Target, a protease complex subunit PrcB family protein from Acidobacteriota (possibly one domain of it): MTTILAMLLAVAMQAGTPAMRTIAKGDQSTMDDAKQAVARTPAEWQALWRQHDPERRPPAVDFTKEMVIGVFLGSRPTAGWVYEIVSAASEGETLVVRYREIAPPPGGVTAQVLTSYFHLVAVPKTSATVRFEKIQK

Starting design, a 70-residue minibinder: MPLTKADMELLLDFYDYLMRFPRGERRRAAEEFKAYLRRNGLSHLDGYVDQLYRHPERFARALRKIYRRQ

In silico complex, binder last:
């Protein structure tokens, strides 16, 4: 029982549920334009982070083991968005990154503040082509 | 309510006005502007004025991007 369960969990993790850890997530990026980004090297990560938050040092990432995936909504006149990466999974020779982008509901309560939603995650390093897929829900 | 183009133009005009003040006088300028907004039925802009006061250059950059998209 225990050995079979451990093998099933390992297969599930390898078969398309890769470890994904949040580096940073929020609504106050300095990235003003919509963007989907991949950073595979320290130099790419530093350049991406500088666009996102030039006043703070980038969090450490070990690019011998990991790479960074980022999604940026761009500047918006309101809060109330749901914006996040929900999965990064191998599908054939492609890493498919699915992210959610849901506008605030009409007539809902929204803060009167400019926002720029973002989500930055680390995933296991891969040379696979990364494809971004926006989901609506 | 989304910001109208007129709202955004007013906020950018205030940014230009605010930048003429020394940093220590900007709070009073922002409070006077909010009083003006209130008198003119524009209190829905108060939160944006507070954000603009805290980070004026960052706010103006972001707002110009939003404005240009419309």
């Amino acid at each position: 029982m225990t050995t079979i369960l451990a093998m099933l969990l390992a297969v599930a993790m390898q078969a398309g549920t890769p470890a994904m850890r949040t580096i940073a997530k929020g609504d106050q990026s300095t990235m003003d334009d919509a963007k989907q980004a991949v950073a595979r090297t320290p130099a790419e990560w530093q350049a991406l982070w500088r666009q996102h938050d030039p006043e703070r040092r980038p969090p450490a990432v070990d690019f011998t083991k990991e790479m960074v995936i980022g999604v940026f909504l761009g500047s918006r006149p309101t809060a109330g968005w749901v914006y996040e990466i929900v999965s990064a999974a191998s599908e054939g020779e492609t890493l498919v990154v699915r992210y959610r982008e849901i506008a605030p509901p009409p007539g809902g309560v929204t803060a009167q503040v400019l926002t720029s939603y973002f989500h930055l995650v680390a995933v296991p390093k891969t040379s696979a082509t990364v494809r971004f897929e926006k989901i609506q829900k | 309510m989304p910001l109208t183009k007129a709202d955004m133009e007013l906020l950018l005009d205030f940014y230009d006005y605010l930048m003429r003040f020394p940093r220590g006088e900007r709070r009073r300028a922002a409070e006077e502007f909010k009083a003006y907004l209130r008198r003119n039925g524009l209190s829905h802009l108060d939160g944006y004025v507070d954000q603009l006061y805290r980070h004026p250059e960052r706010f103006a950059r972001a707002l110009r991007k939003i404005y240009r998209r419309q």

The site is made of target loops, chiefly Ser29 to Asp33, Gly74 to Pro77 and Gln112 to Ser116. The binder meets them with its third and fourth helices and its N-terminal loop. All structures and binding effects here are inferred by computation, and none has been measured. Every substitution is in the binder, and each design is compared with the parent sequence, the best one up to that point.

## Design 1

Asp16, in helix 1, has no lasting contact with the target. What does Asp16Arg do?

Prediction: It is expected to help, and joins the parent sequence. Arg16 also stays clear of the target. Binder Arg61 gains a hydrogen bond to the backbone of target Thr30, and binder Tyr48 trades its backbone-to-backbone bond with target Gln112 for a side-chain one. Any benefit of reversing the charge is presumably indirect.

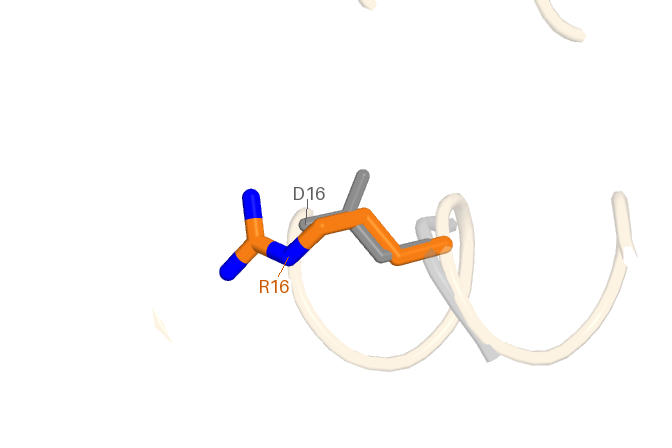
Asp16Arg, with the old side chain gray and the new one orange; target residues, blue in these close-ups, are too distant to appear. Here and below, any dashes link polar atoms that lie close in one sampled model; the text counts only contacts that most of the models share.

## Design 2

Met1 hydrogen-bonds through its backbone to target Gln112, and Ile66 rests against target Ser75, Arg76 and Pro77. How do Met1Arg and Ile66Val fare together?

Prediction: Predicted binding is far weaker, so neither is kept. The binder shifts, leaving Arg1 grazing target Gly107 and Gly108 and Val66 touching only Pro77. Binder Tyr48 loses its hydrogen bonds to target Pro77 and Gln112, and new contacts elsewhere apparently fail to compensate. This design cannot separate the two substitutions.

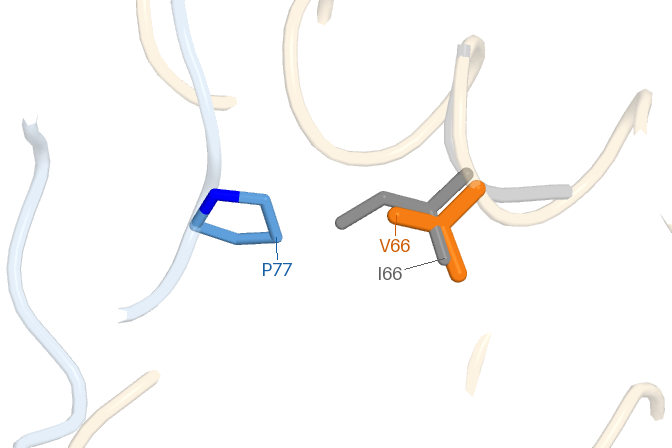
Ile66Val beside target Pro77, with the old binder superimposed on the new pose.

## Design 3

His44 just brushes target Gln112. Tyr48 lies against target Gln112, Val113 and Leu114, hydrogen-bonding to Gln112 and the Pro77 backbone. What follows from His44Leu with Tyr48Ser?

Prediction: The design is predicted to bind much worse and is dropped. Leu44 remains marginal, while Ser48 makes only a hydrogen bond to the Gln112 backbone. Serine is probably too short to bridge the two loops as tyrosine does, though Leu44 may contribute.

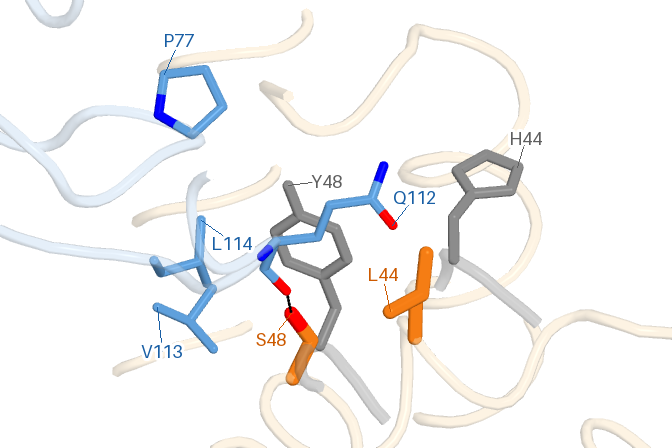
Tyr48Ser and His44Leu with target Pro77, Gln112, Val113 and Leu114.

## Design 4

Ile66, in helix 4, covers target Ser75, Arg76 and Pro77. What happens with Ile66Val alone?

Prediction: Predicted binding is about the same, and the parent sequence stands. Valine, similarly branched but smaller, reaches the same residues, although some hydrogen bonds elsewhere disappear. This points to Met1Arg, alone or in combination, as the trouble in design 2.

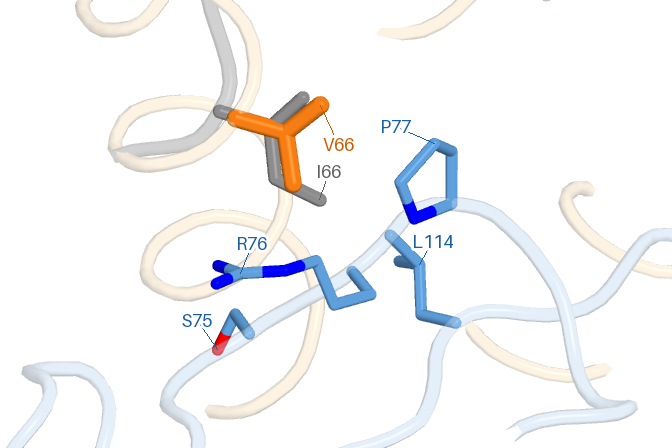
Ile66Val with target Ser75, Arg76, Pro77 and Leu114.

## Design 5

Does Ile66Leu, an isomer swap against the same Ser75 to Pro77 stretch of the target, make a difference?

Prediction: It is expected to hurt, so isoleucine stays. Leu66 touches the same residues, and the contacts do not explain the loss. The site may prefer branching next to the backbone, which isoleucine and valine share.

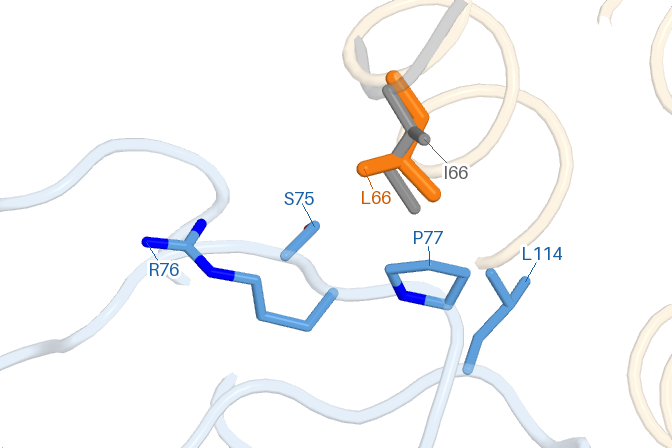
Ile66Leu with target Ser75, Arg76, Pro77 and Leu114.

## Design 6

Leu3, in the N-terminal loop, leans on target Pro77. What is the effect of Leu3Trp?

Prediction: Predicted binding is much weaker, and Leu3 is retained. The variant cannot be placed reliably on the target. Aromatic rings often stack well on proline, but tryptophan may be too bulky here.

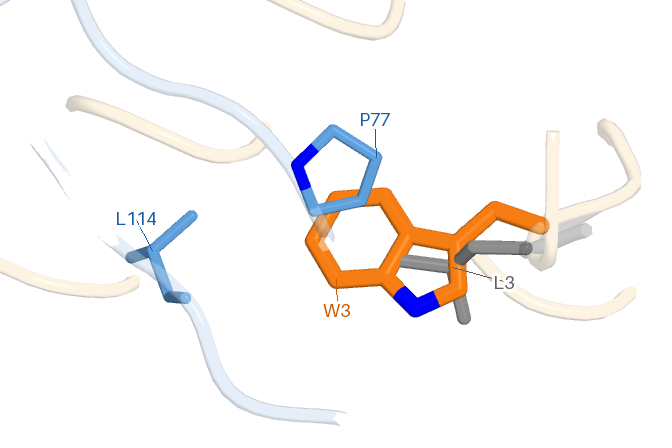
Leu3Trp with target Pro77 and Leu114.

## Design 7

The backbone of Met1 bonds to target Gln112. How does Met1Ile compare?

Prediction: This design is predicted to bind worse and is set aside. Ile1 has no persistent target contact, and binder Arg61 loses its bond to target Thr30, although binder Ile66 now reaches target Leu114. Since isoleucine and arginine both lose the Gln112 bond, methionine may help position the chain end.

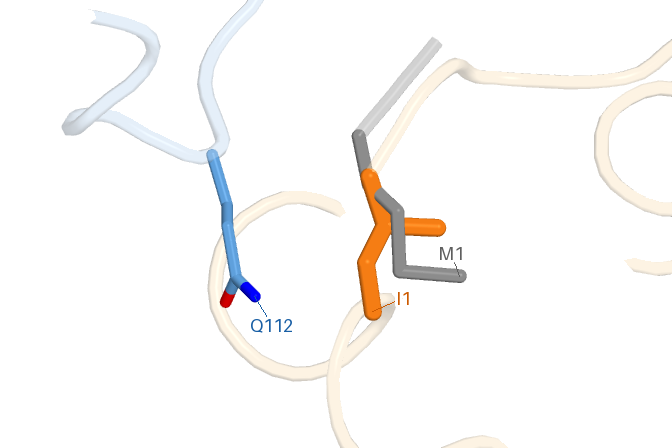
Met1Ile near target Gln112.

## Design 8

Tyr48 spans the target's Pro77 backbone and its Gln112 to Leu114 stretch. What does Tyr48Gln do?

Prediction: It is expected to hurt greatly, so tyrosine remains. Gln48 keeps the Pro77 hydrogen bond and still lies along Gln112 to Leu114, but no longer bonds to Gln112. That bond also vanished in design 4 without evident cost, so the missing broad, rigid ring is the likelier reason.

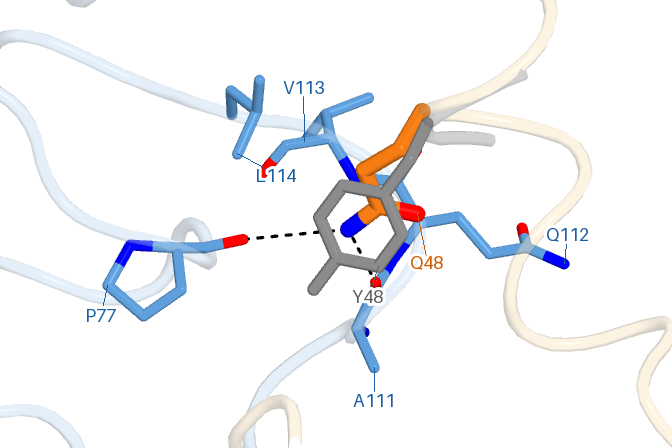
Tyr48Gln with target Pro77 and Ala111 to Leu114.

## Design 9

Gln51, in helix 3, sits against target Val113 and Leu114 and hydrogen-bonds to the Leu114 backbone. What comes of Gln51Met?

Prediction: Predicted binding is far weaker, and the substitution is discarded. Met51 preserves the nonpolar contacts but loses the hydrogen bond. Even beside hydrophobic side chains, the target's backbone seems to need a polar partner.

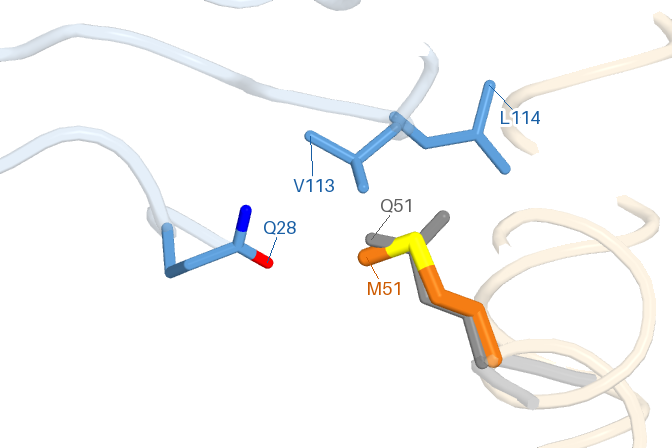
Gln51Met with target Gln28, Val113 and Leu114.

## Design 10

Ala62, in helix 4, lightly touches target Asp32, Ser75 and Leu114. How does the larger side chain of Ala62Leu fare?

Prediction: The design is predicted to bind far worse, and alanine stays. No dependable binding position emerges. Ala62 faces the meeting point of three loops, where leucine probably lacks room.

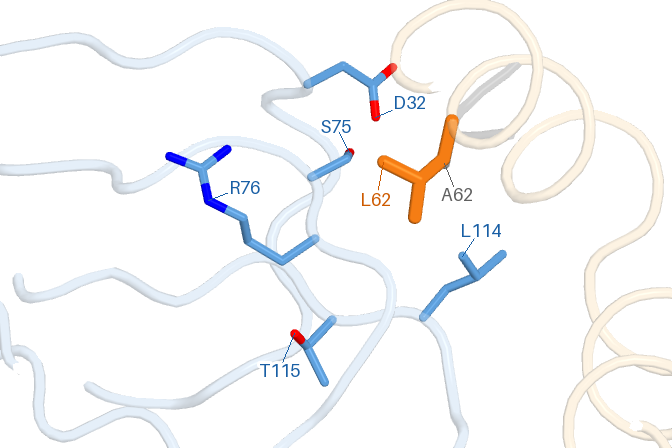
Ala62Leu superimposed on the parent's pose, with target Asp32, Ser75, Arg76, Leu114 and Thr115.

## Design 11

What about Ala62Ile, a differently branched residue facing the same target Asp32, Ser75 and Leu114?

Prediction: This too is expected to hurt badly and is not kept. The modelled complex is again uncertain. Two shapes with the same result suggest that size is the problem, and that alanine's light contacts reflect a close fit.

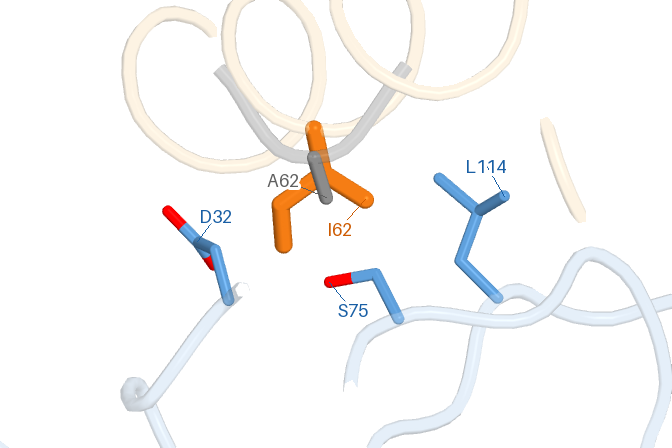
Ala62Ile with target Asp32, Ser75 and Leu114.

## Design 12

Leu63 rests on target Leu114, and Ile66 on target Ser75 to Pro77. What do Leu63Glu and Ile66Leu do together?

Prediction: Predicted binding is much weaker, with no trustworthy placement, and the parent sequence is unchanged. Ile66Leu alone cost less, so Glu63 likely adds to the damage, plausibly by putting a charge against nonpolar Leu114.

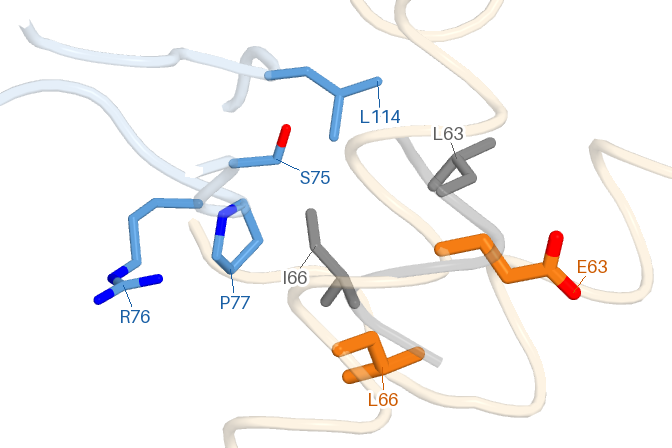
Leu63Glu and Ile66Leu superimposed on the parent's pose, with target Ser75, Arg76, Pro77 and Leu114.

## Design 13

Arg69 hydrogen-bonds to the backbones of target Asp32 and Ser75, while lying near the positive target Arg76. What changes with Arg69Lys?

Prediction: The variant is predicted to bind worse, so arginine is retained. Lys69 loses the backbone bonds but remains near Arg76. Arginine's forked guanidinium group can apparently link the two loops in a way lysine's amine cannot.

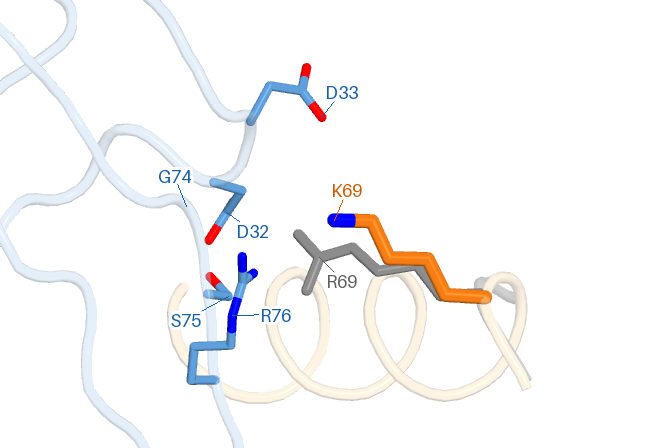
Arg69Lys with target Asp32, Asp33, Gly74, Ser75 and Arg76.

## Design 14

Gln51 combines contact with target Val113 and Leu114 with a bond to the Leu114 backbone. How does Gln51Leu perform?

Prediction: It is expected to hurt severely and is dropped. The binder finds no reliable position. Like methionine, leucine has no amide for the backbone bond, which supports the inference that this position needs one.

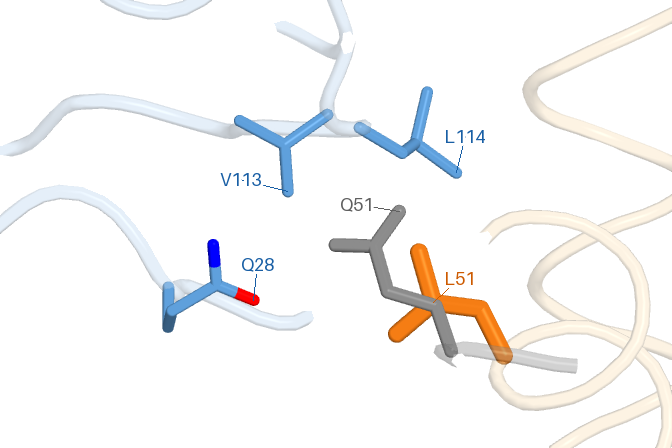
Gln51Leu with target Gln28, Val113 and Leu114.

## Design 15

Phe59, in helix 4, presses against target Leu114. What is the result of Phe59Ser?

Prediction: Predicted binding is stronger, and Ser59 enters the parent sequence. Serine only skims Leu114, while binder Tyr48 gains close contact with target Pro77. Removing the ring may let the binder settle more snugly, though the contacts do not establish this.

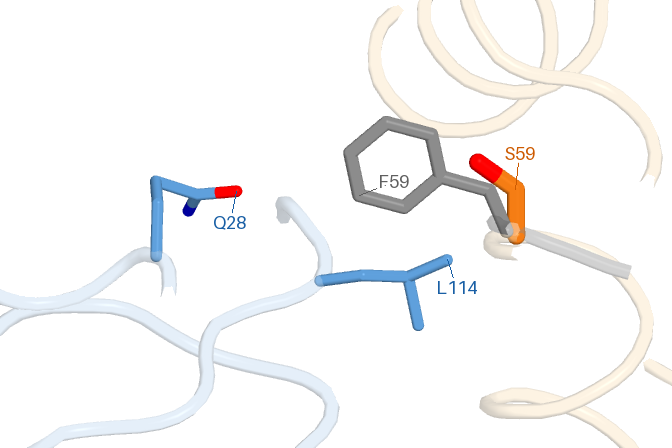
Phe59Ser with target Gln28 and Leu114.

## Design 16

Ile66 still covers target Ser75 to Pro77. What does Ile66Pro do to the new parent sequence?

Prediction: The design is predicted to bind much worse and is not carried forward. Its placement is uncertain. Proline lacks the backbone NH that a helix uses, so it probably distorts helix 4 as well as removing isoleucine's contact surface.

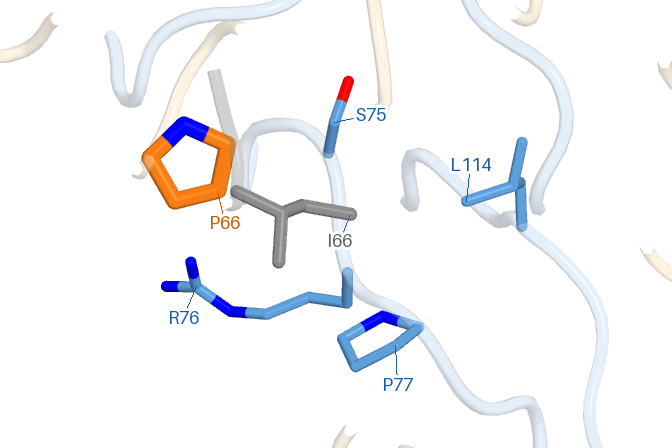
Ile66Pro superimposed on the parent's pose, with target Ser75, Arg76, Pro77 and Leu114.

## Design 17

Ser59 skims target Leu114, and Ile66 lies over target Ser75 to Pro77. How do Ser59Leu and Ile66Ala fare as a pair?

Prediction: Together they are expected to hurt greatly, and neither is adopted. No convincing complex is modelled. Renewed bulk at 59, lost surface at 66, or both could be responsible.

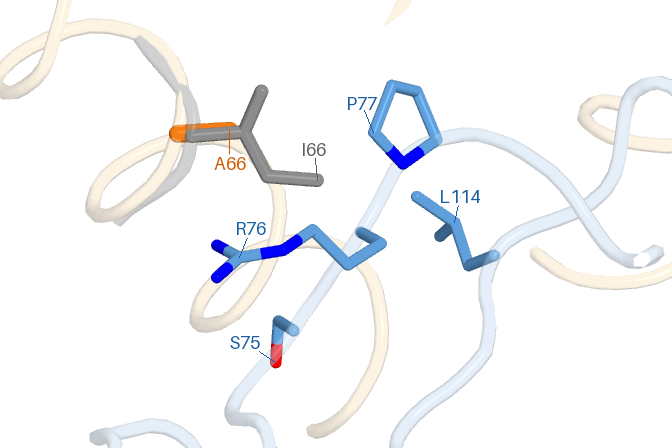
Ile66Ala superimposed on the parent's pose, with target Ser75, Arg76, Pro77 and Leu114.

## Design 18

Leu3 contacts target Pro77, while His55, in a loop, has no lasting target contact. What do Leu3Ile and His55Lys bring?

Prediction: Predicted binding is stronger, and both are kept. Ile3 still meets Pro77, and Lys55 stays off the target. Binder Arg58 gives up a bond to target Gln28, gaining one to the Ser29 backbone and a salt bridge with Asp32. That rearrangement may explain the gain, but neither substitution can be credited alone.

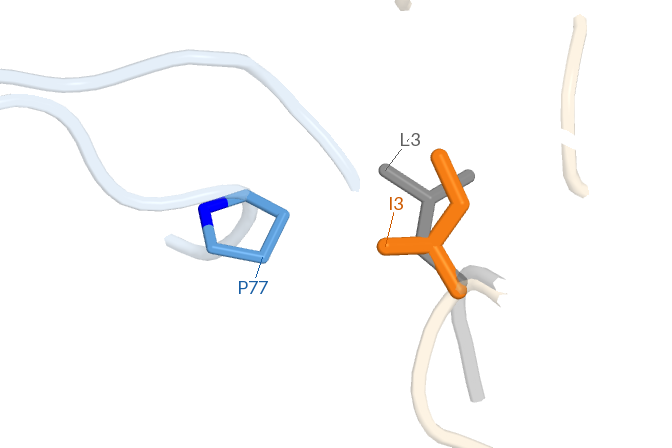
Leu3Ile beside target Pro77.

## The final design

Design 18 is the best overall. It carries Leu3Ile, Asp16Arg, His55Lys and Phe59Ser, has a confidently modelled interface, and is predicted to bind far better than the starting design.

Final sequence: MPITKADMELLLDFYRYLMRFPRGERRRAAEEFKAYLRRNGLSHLDGYVDQLYRKPERSARALRKIYRRQ

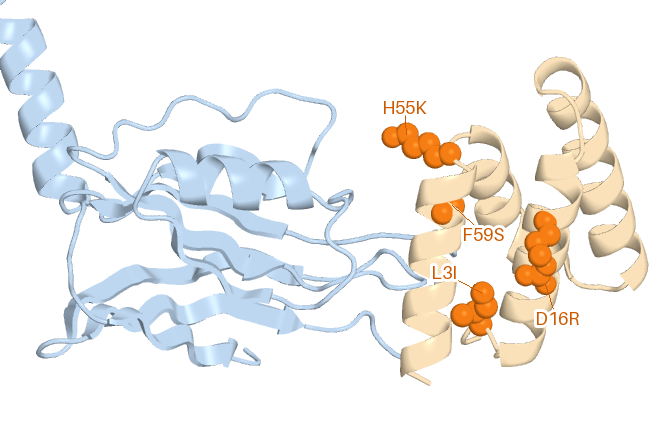
The final complex, with the target pale blue, the binder pale orange and side chains that differ from the start as orange spheres.

## What this target wants

Around the target's Pro77 and Gln112 to Leu114, the predictions favor side chains that combine close fit with backbone hydrogen bonds: tyrosine at binder position 48 and glutamine at 51. Nonpolar residues complete this area, with Leu63 against target Leu114, isoleucine or valine at 66 over target Ser75 to Pro77, and isoleucine or leucine at 3. They also favor small residues at 59 and 62, and methionine at 1.

The target's acidic Asp32 and Asp33 are met by binder Arg58, Arg61 and Lys65, although these positions were never varied. At 69, arginine is favored for its bonds to the target backbone.

The predictions argue against bulk at 62, tryptophan at 3, losing the ring at 48, nonpolar replacements at 51, lysine at 69, leucine or proline at 66 and, less certainly, a negative charge at 63.